# An antibody Fv against a RelE/ParE family toxin

The surface covered by this antibody centers on the toxin's N-terminal strand. Hydrophobic side chains from nearby helices line one side of it, while an acidic patch and the C-terminal end lie on the other. The target is a RelE/ParE family toxin of a type II toxin-antitoxin system, from the Bacteroidota/Chlorobiota group. All structures and outcomes here are computed, and none has been tested experimentally.

Target sequence: MLKVYLSPLAEKKLSLLLEFIEQQWAKKERDEFLQKVLNAFKRVATHPESCPKSDTFPNLFKCVVSKQTSFFYRFNSEELEIITVFDNRQDPHKIDSDIKKYFSQ

Starting Fv: VH: QVQLVQSGAEVKKPGASVKLSCKASGFTSTRFSISWVRQAPGQGLEWMGEIDPKFGTTNYAQKFQGRVTITADTSTSTAYMELSSLRSEDTAVYYCARIPWLPLDFSGSSSDDDSDSWGQGTLVTVSS VL: DIQMTQSPSSLSASVGDKVTITCHASQGVSLFLAWYQQKPGKAPKPLIYAAMFLQSGVPSRFSGGGSGADYTLTISSLQPEDFATYYCQQRRSGSRTFGQGTKVEIK

Binder residues are marked HC (heavy chain) or LC (light chain), and unmarked residues belong to the target. Numbering is sequential along each chain. Each mutant is built on the running best, initially the starting Fv, and its mutations carry forward only if it ranks higher.

## The strand and its flanking helices

The first mutant is HC p.Leu102Phe/LC p.Gly94Ile. HC Leu102, in CDR-H3, packs against Leu6 and forms a backbone hydrogen bond with it, while LC Gly94, in CDR-L3, has no steady partner. Predicted binding stays about level, so the starting Fv remains. The phenylalanine preserves both interactions and reaches Glu11, but the isoleucine finds no lasting contact.

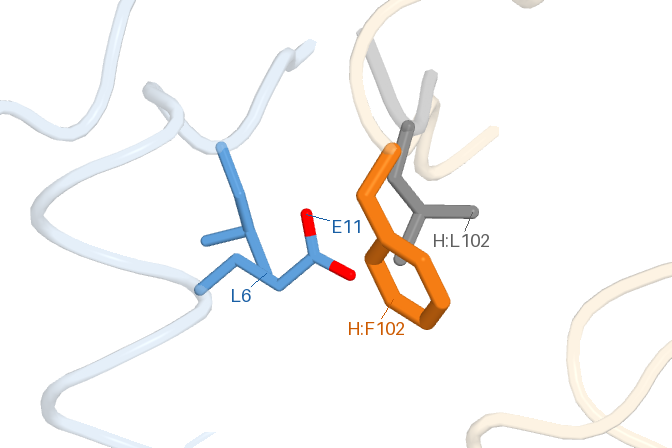
HC p.Leu102Phe beside Leu6 and Glu11, with the old side chain gray, the new one orange and target residues blue. In every panel, a dashed line is a polar contact in that particular model; a bond that most other predictions lack is treated as absent in the text.

In HC p.Leu104Arg/LC p.Arg92Tyr, the old leucine pairs its backbone with Val4 and rests against Val4 and Phe41, and the old arginine forms a salt bridge with Glu19. The calculation places this mutant far below the running best. No reliable bound structure emerges. A charge in the hydrophobic site is a plausible cause, though the LC mutation may contribute.

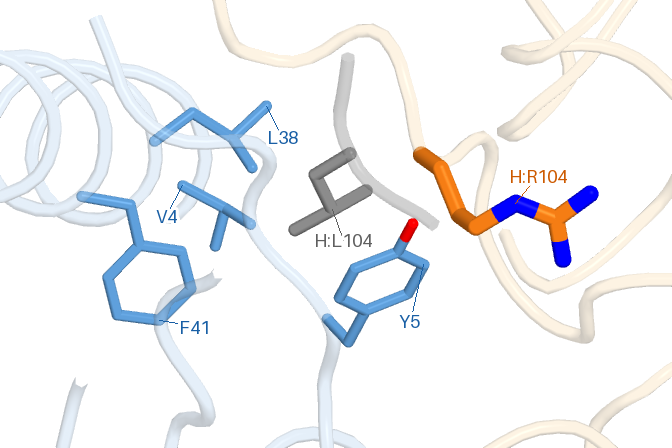
HC p.Leu104Arg with Val4, Tyr5, Leu38 and Phe41.

HC p.Ser111Thr/LC p.Leu31Ala alters a CDR-H3 serine that grazes Lys3 and a CDR-L1 leucine that lies against Leu34 and Leu38. Predicted association is disfavored relative to the running best. The binding mode becomes uncertain, perhaps because alanine is too short to cover the two target leucines.

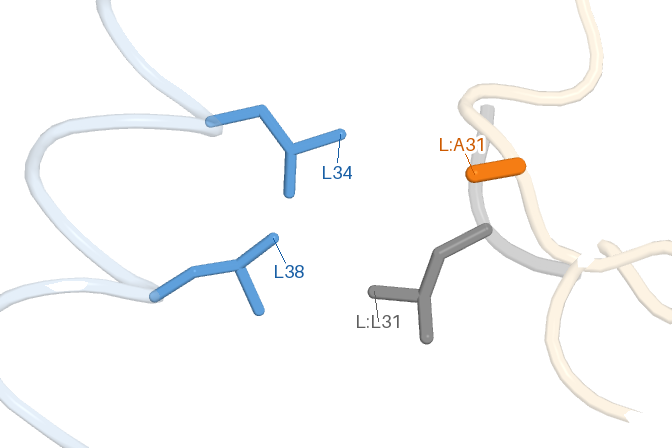
LC p.Leu31Ala, overlaid on the earlier pose, with Leu34 and Leu38.

HC p.Lys54Ala/LC p.Arg92Ile removes two positive charges. The CDR-H2 lysine sits near the like-charged Arg74, and the CDR-L3 arginine pairs with Glu19. This variant is predicted to bind better and becomes the running best. The alanine has no steady contact, the isoleucine packs against Ser15, and LC Ser30 meets Leu18, although HC Phe55 loses Gln105. Relief of repulsion, new helix packing, or both may outweigh the lost salt bridge.

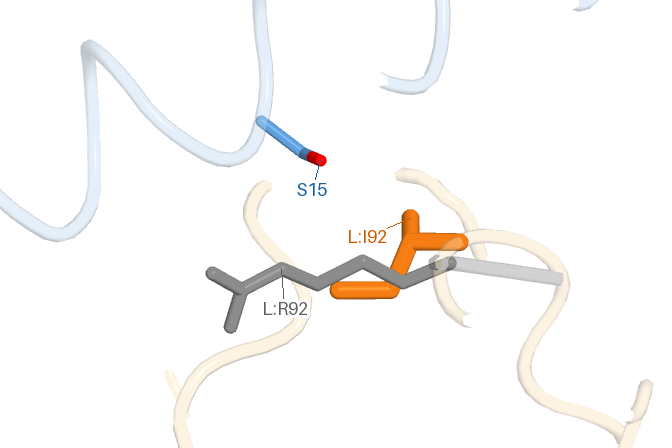
LC p.Arg92Ile beside Ser15, with the two binders superposed.

HC p.Leu102Phe/LC p.Gly94Ile now returns on this background, where HC Leu102 touches both Leu6 and Glu11 and LC Gly94 is still free. The prediction flags a large affinity loss. No dependable pose is found, so contacts cannot explain it. The same pair was neutral earlier, which suggests that its effect depends on the surrounding sequence.

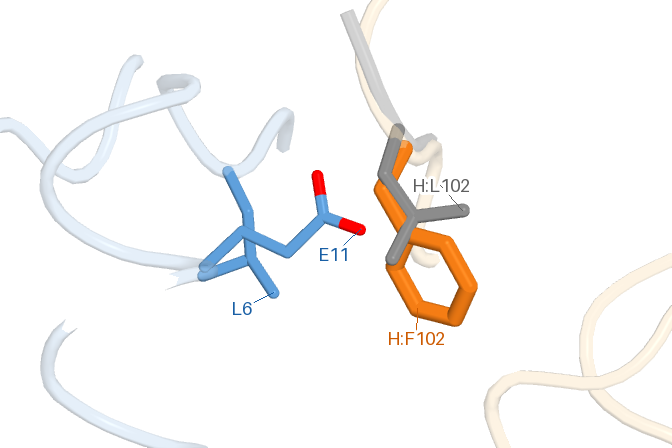
HC p.Leu102Phe with Leu6 and Glu11.

HC p.Phe55Asp/HC p.Leu102Phe combines the same replacement beside Leu6 with a mutation in CDR-H2, where HC Phe55 lies against Tyr102 and Phe103. Predicted affinity is reduced. HC Phe102 keeps the leucine's contacts, whereas the aspartate leaves the aromatic pair for packing and a backbone-mediated hydrogen bond with Gln105. Lost hydrophobic cover is the likelier cost.

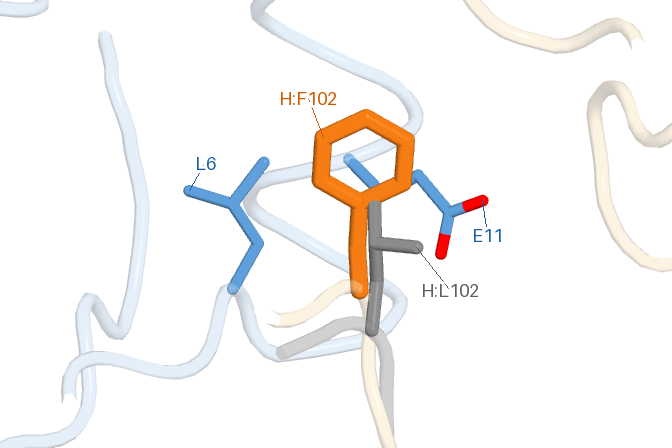
HC p.Leu102Phe against Leu6 and Glu11.

HC p.Leu102Val/LC p.Ser30Asn shortens the side chain that touches Leu6 and Glu11 and enlarges the CDR-L1 serine beside Leu18. Modelled binding drops sharply. The complex has no trustworthy pose. Valine's branching near the backbone might disturb the loop, or asparagine might crowd the helix, but the two effects cannot be separated.

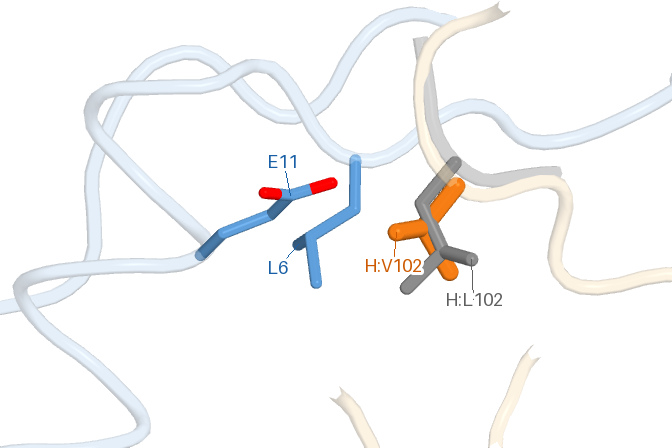
HC p.Leu102Val with Leu6 and Glu11.

HC p.Leu102Phe/HC p.Pro103Arg changes adjacent CDR-H3 residues, the leucine at Leu6 and Glu11 and the proline against Tyr5. The computed ranking places this mutant above the running best, and both mutations carry forward. Each new residue retains its predecessor's partners. LC Ser93 gains a hydrogen bond to Glu11 involving backbone, while HC Leu104 stops packing on Val4. Replacing proline may let the loop settle differently along the strand. Earlier mutants with HC Phe102 bring no gain, which points toward the arginine or the combination.

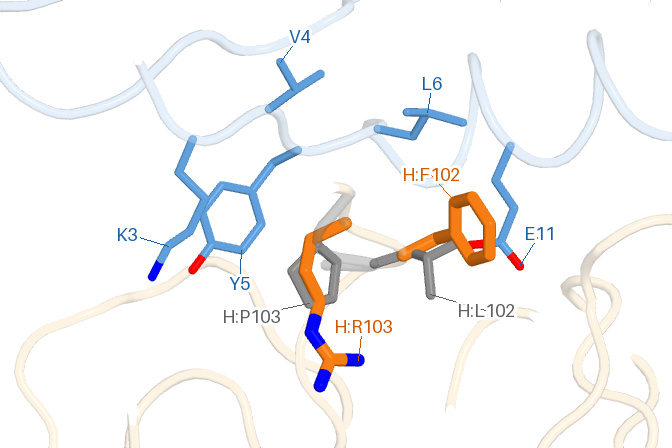
HC p.Leu102Phe/HC p.Pro103Arg along Lys3, Val4, Tyr5, Leu6 and Glu11.

In HC p.Leu104Met/LC p.Ser30Arg, the old leucine holds Val4 through its backbone and the old serine touches Leu18. Association is predicted to be less favorable than for the running best. Methionine adds packing with Val4, Leu6 and Phe41. Arginine reaches Leu34 and forms a salt bridge with Asp31, but it also presses against Arg30, and the LC Ser93 hydrogen bond disappears. Repulsion may offset the added contacts.

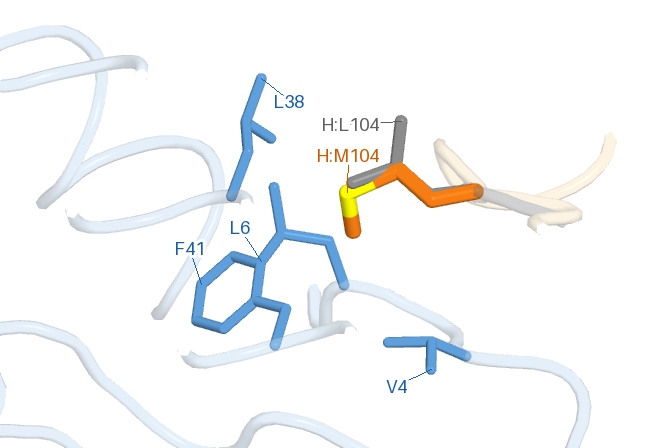
HC p.Leu104Met among Val4, Leu6, Leu38 and Phe41.

## The CDR-H2 edge and the acidic patch

HC p.Ala54Gly/HC p.Phe106Leu trims an alanine that brushes Gln105 and a CDR-H3 phenylalanine nestled among Met1, Val4, Phe41 and Lys42. This variant is predicted to bind far worse and is set aside. Leucine keeps these partners except Met1, glycine has none, and LC Ser93 loses its bond to Glu11. These modest differences only partly explain so large a fall. Poorer filling of the site or a more flexible CDR-H2 may be responsible.

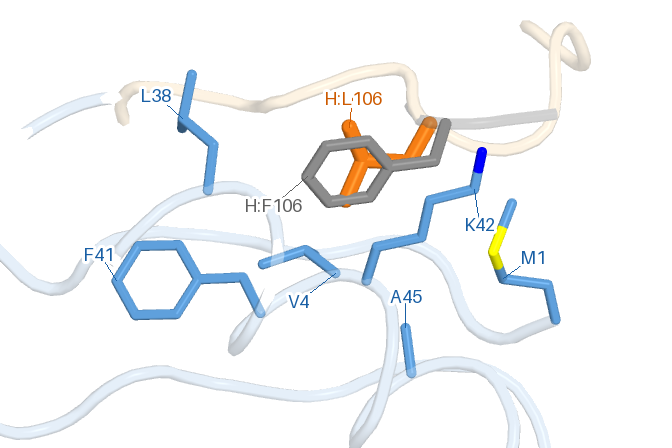
HC p.Phe106Leu with Met1, Val4, Leu38, Phe41, Lys42 and Ala45.

HC p.Phe55Trp/HC p.Phe102Asn replaces two rings, the first against Pro8, Tyr102 and Gln105 and the second against Leu6 and Glu11. The prediction indicates little change in affinity, so neither mutation is retained. Tryptophan covers the same residues. Asparagine keeps the backbone bond to Leu6 and trades packing for a hydrogen bond to Glu11, while LC Phe32 loses touch with that glutamate. Backbone pairing may matter more at HC 102 than a hydrophobic side chain does.

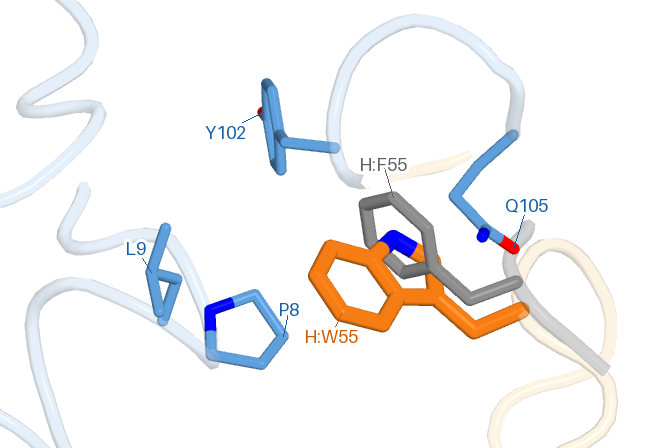
HC p.Phe55Trp with Pro8, Leu9, Tyr102 and Gln105.

HC p.Arg31Thr/HC p.Gly56Arg alters a CDR-H1 arginine that lies on Tyr5 and forms salt bridges with Glu79 and Glu81, along with a CDR-H2 glycine that has no steady partner. Computed affinity is greatly reduced. Threonine touches Tyr5 and Glu81 but cannot form salt bridges, and the new arginine finds no partner. Lost charge pairing is a likely cause, although replacing glycine could also strain the loop.

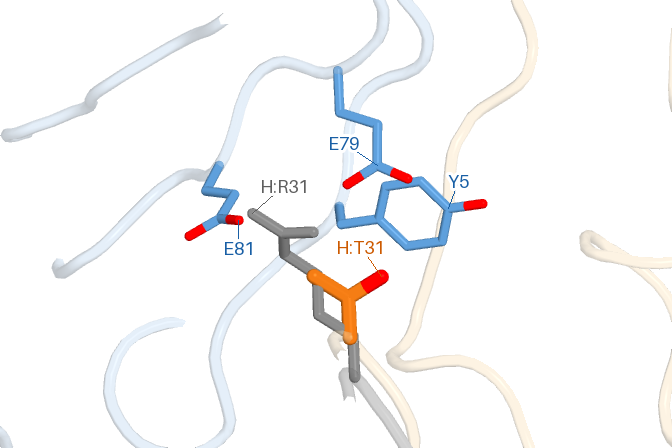
HC p.Arg31Thr with Tyr5, Glu79 and Glu81.

HC p.Asp52Thr/HC p.Phe55Ile changes a CDR-H2 aspartate that just reaches Pro8 and the ring covering Pro8, Tyr102 and Gln105. Predicted binding holds roughly level, leaving the running best in place. Both replacements keep the same partners. Taken with the tryptophan and aspartate mutants, this suggests that HC 55 needs hydrophobic bulk but not necessarily a ring.

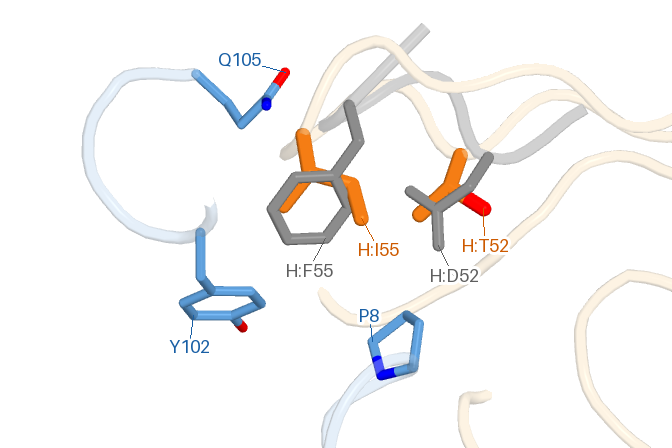
HC p.Phe55Ile/HC p.Asp52Thr with Pro8, Tyr102 and Gln105.

## The light-chain loops and the heavy-chain contacts

LC p.Phe53Asn/LC p.Gly94Ile changes residues in CDR-L2 and CDR-L3, neither of which has a steady target contact. The calculation ranks this mutant above the running best, which it replaces. The pose shifts, and the isoleucine packs against Leu16 while the asparagine stays free. HC Asp52 settles on Pro8, HC Phe106 reaches Ala45, and LC Gln27 bonds to Glu22, although LC Phe32 and LC Ser93 release Glu11. The new hydrophobic contact plausibly helps. However, LC Ile94 brings no gain in earlier mutants, so any benefit probably depends on this background or on LC Asn53.

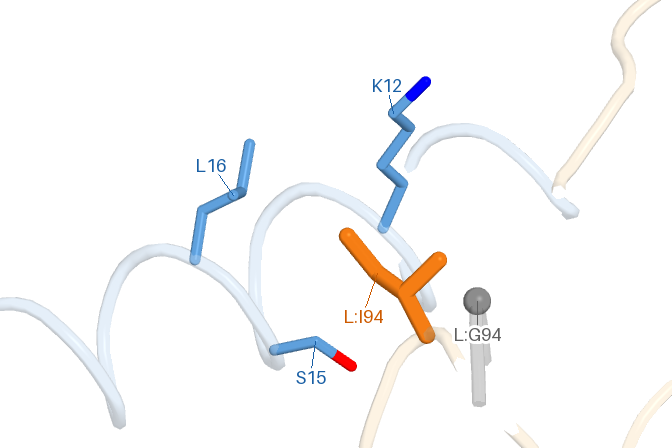
LC p.Gly94Ile with Lys12, Ser15 and Leu16, with the two binders superposed.

HC p.Asp52Ile/LC p.Gln55Glu replaces the aspartate now resting on Pro8 and a CDR-L2 glutamine with no steady partner. Predicted association is strongly disfavored relative to the running best. Isoleucine still touches Pro8 and glutamate stays free. HC Phe102 gains a hydrogen bond to Glu11, and LC Leu31 loses Leu38. These changes do not account for the size of the loss.

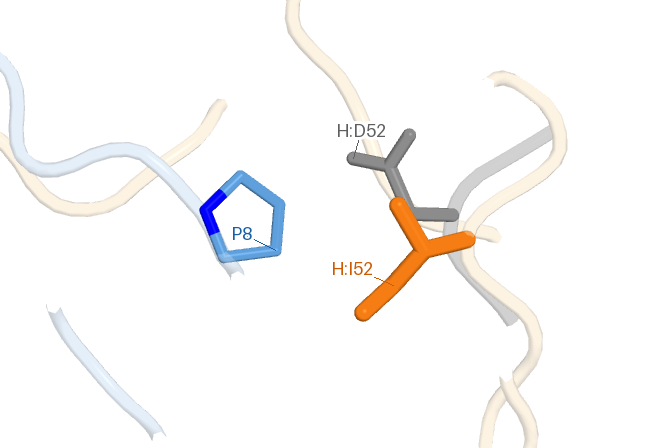
HC p.Asp52Ile beside Pro8.

HC p.Arg31Lys/HC p.Asp52Ile pairs that mutation at Pro8 with a replacement of the arginine spanning Tyr5, Glu79 and Glu81. This variant is expected to bind worse and is discarded. Lysine preserves the salt bridges but loses Tyr5, and contacts with Lys3, Leu14 and Leu38 lapse elsewhere. Arginine's flat guanidinium group may suit the tyrosine better. Both mutants containing HC Ile52 fall, however, so that residue is also suspect.

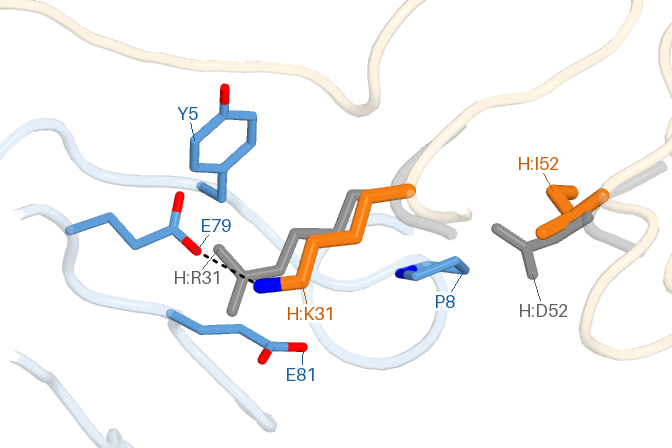
HC p.Arg31Lys/HC p.Asp52Ile with Tyr5, Pro8, Glu79 and Glu81.

HC p.Phe102Leu/HC p.Phe106Asn restores the original residue beside Leu6 and replaces the ring lying against Met1, Phe41, Lys42 and Ala45. The prediction flags an affinity loss. Leucine maintains the packing and backbone bond with Leu6, whereas asparagine makes no steady contact. Vacating the largely hydrophobic site probably costs more than the extra packing by HC Trp101 and HC Leu104 recovers.

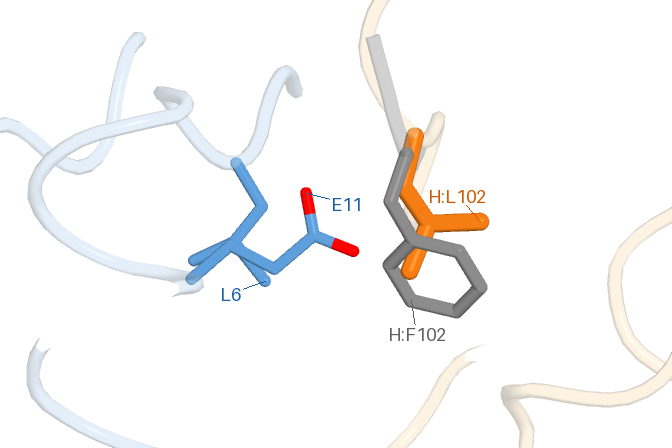
HC p.Phe102Leu with Leu6 and Glu11.

## What the target asks of a binder

The best design overall carries HC p.Lys54Ala/HC p.Leu102Phe/HC p.Pro103Arg/LC p.Phe53Asn/LC p.Arg92Ile/LC p.Gly94Ile. It is predicted to bind far better than the starting Fv, with a confidently modelled interface.

Final Fv: VH: QVQLVQSGAEVKKPGASVKLSCKASGFTSTRFSISWVRQAPGQGLEWMGEIDPAFGTTNYAQKFQGRVTITADTSTSTAYMELSSLRSEDTAVYYCARIPWFRLDFSGSSSDDDSDSWGQGTLVTVSS VL: DIQMTQSPSSLSASVGDKVTITCHASQGVSLFLAWYQQKPGKAPKPLIYAAMNLQSGVPSRFSGGGSGADYTLTISSLQPEDFATYYCQQRISISRTFGQGTKVEIK

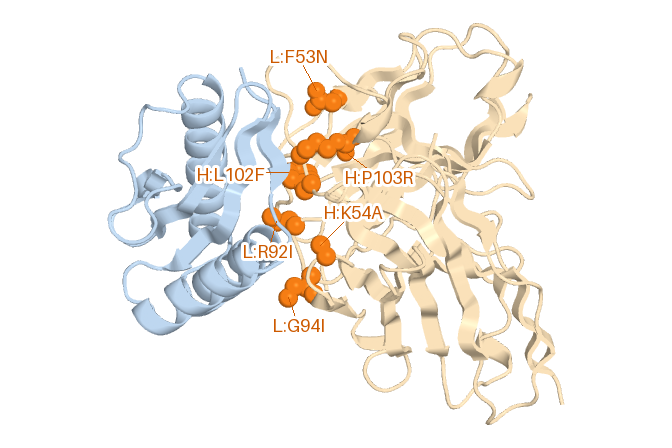
The final complex, with the target pale blue, the binder pale orange and side chains that differ from the start shown as orange spheres.

The predictions favor a CDR-H3 that runs along the N-terminal strand, pairing the backbones of HC 102 and HC 104 with Leu6 and Val4. Phenylalanine, leucine and asparagine can each preserve the pairing at HC 102. Beside it, the best design places HC Trp101 against Ser7 and Pro8, HC Arg103 on Tyr5, leucine at HC 104, and the ring of HC Phe106 in the site around Phe41.

At the acidic patch, the predictions favor arginine at HC 31, which supplies both charge and packing on Tyr5. Toward Pro8 and Tyr102, they favor a bulky hydrophobic residue at HC 55, with a small neutral one at HC 54. The helices appear to suit aliphatic side chains, with LC Leu31 on Leu38, LC Ile92 among Leu14, Leu18 and Leu34, and LC Ile94 on Leu16. LC Arg91 and LC Arg96 pair with Glu11.

The models argue against positive charge next to Arg74 or Arg30, charge at HC 104 or HC 55, smaller residues at HC 106 or LC 31, and isoleucine at HC 52. Because every mutant changes a pair of residues, these preferences are inferences, and each needs checking in the background where it will be used.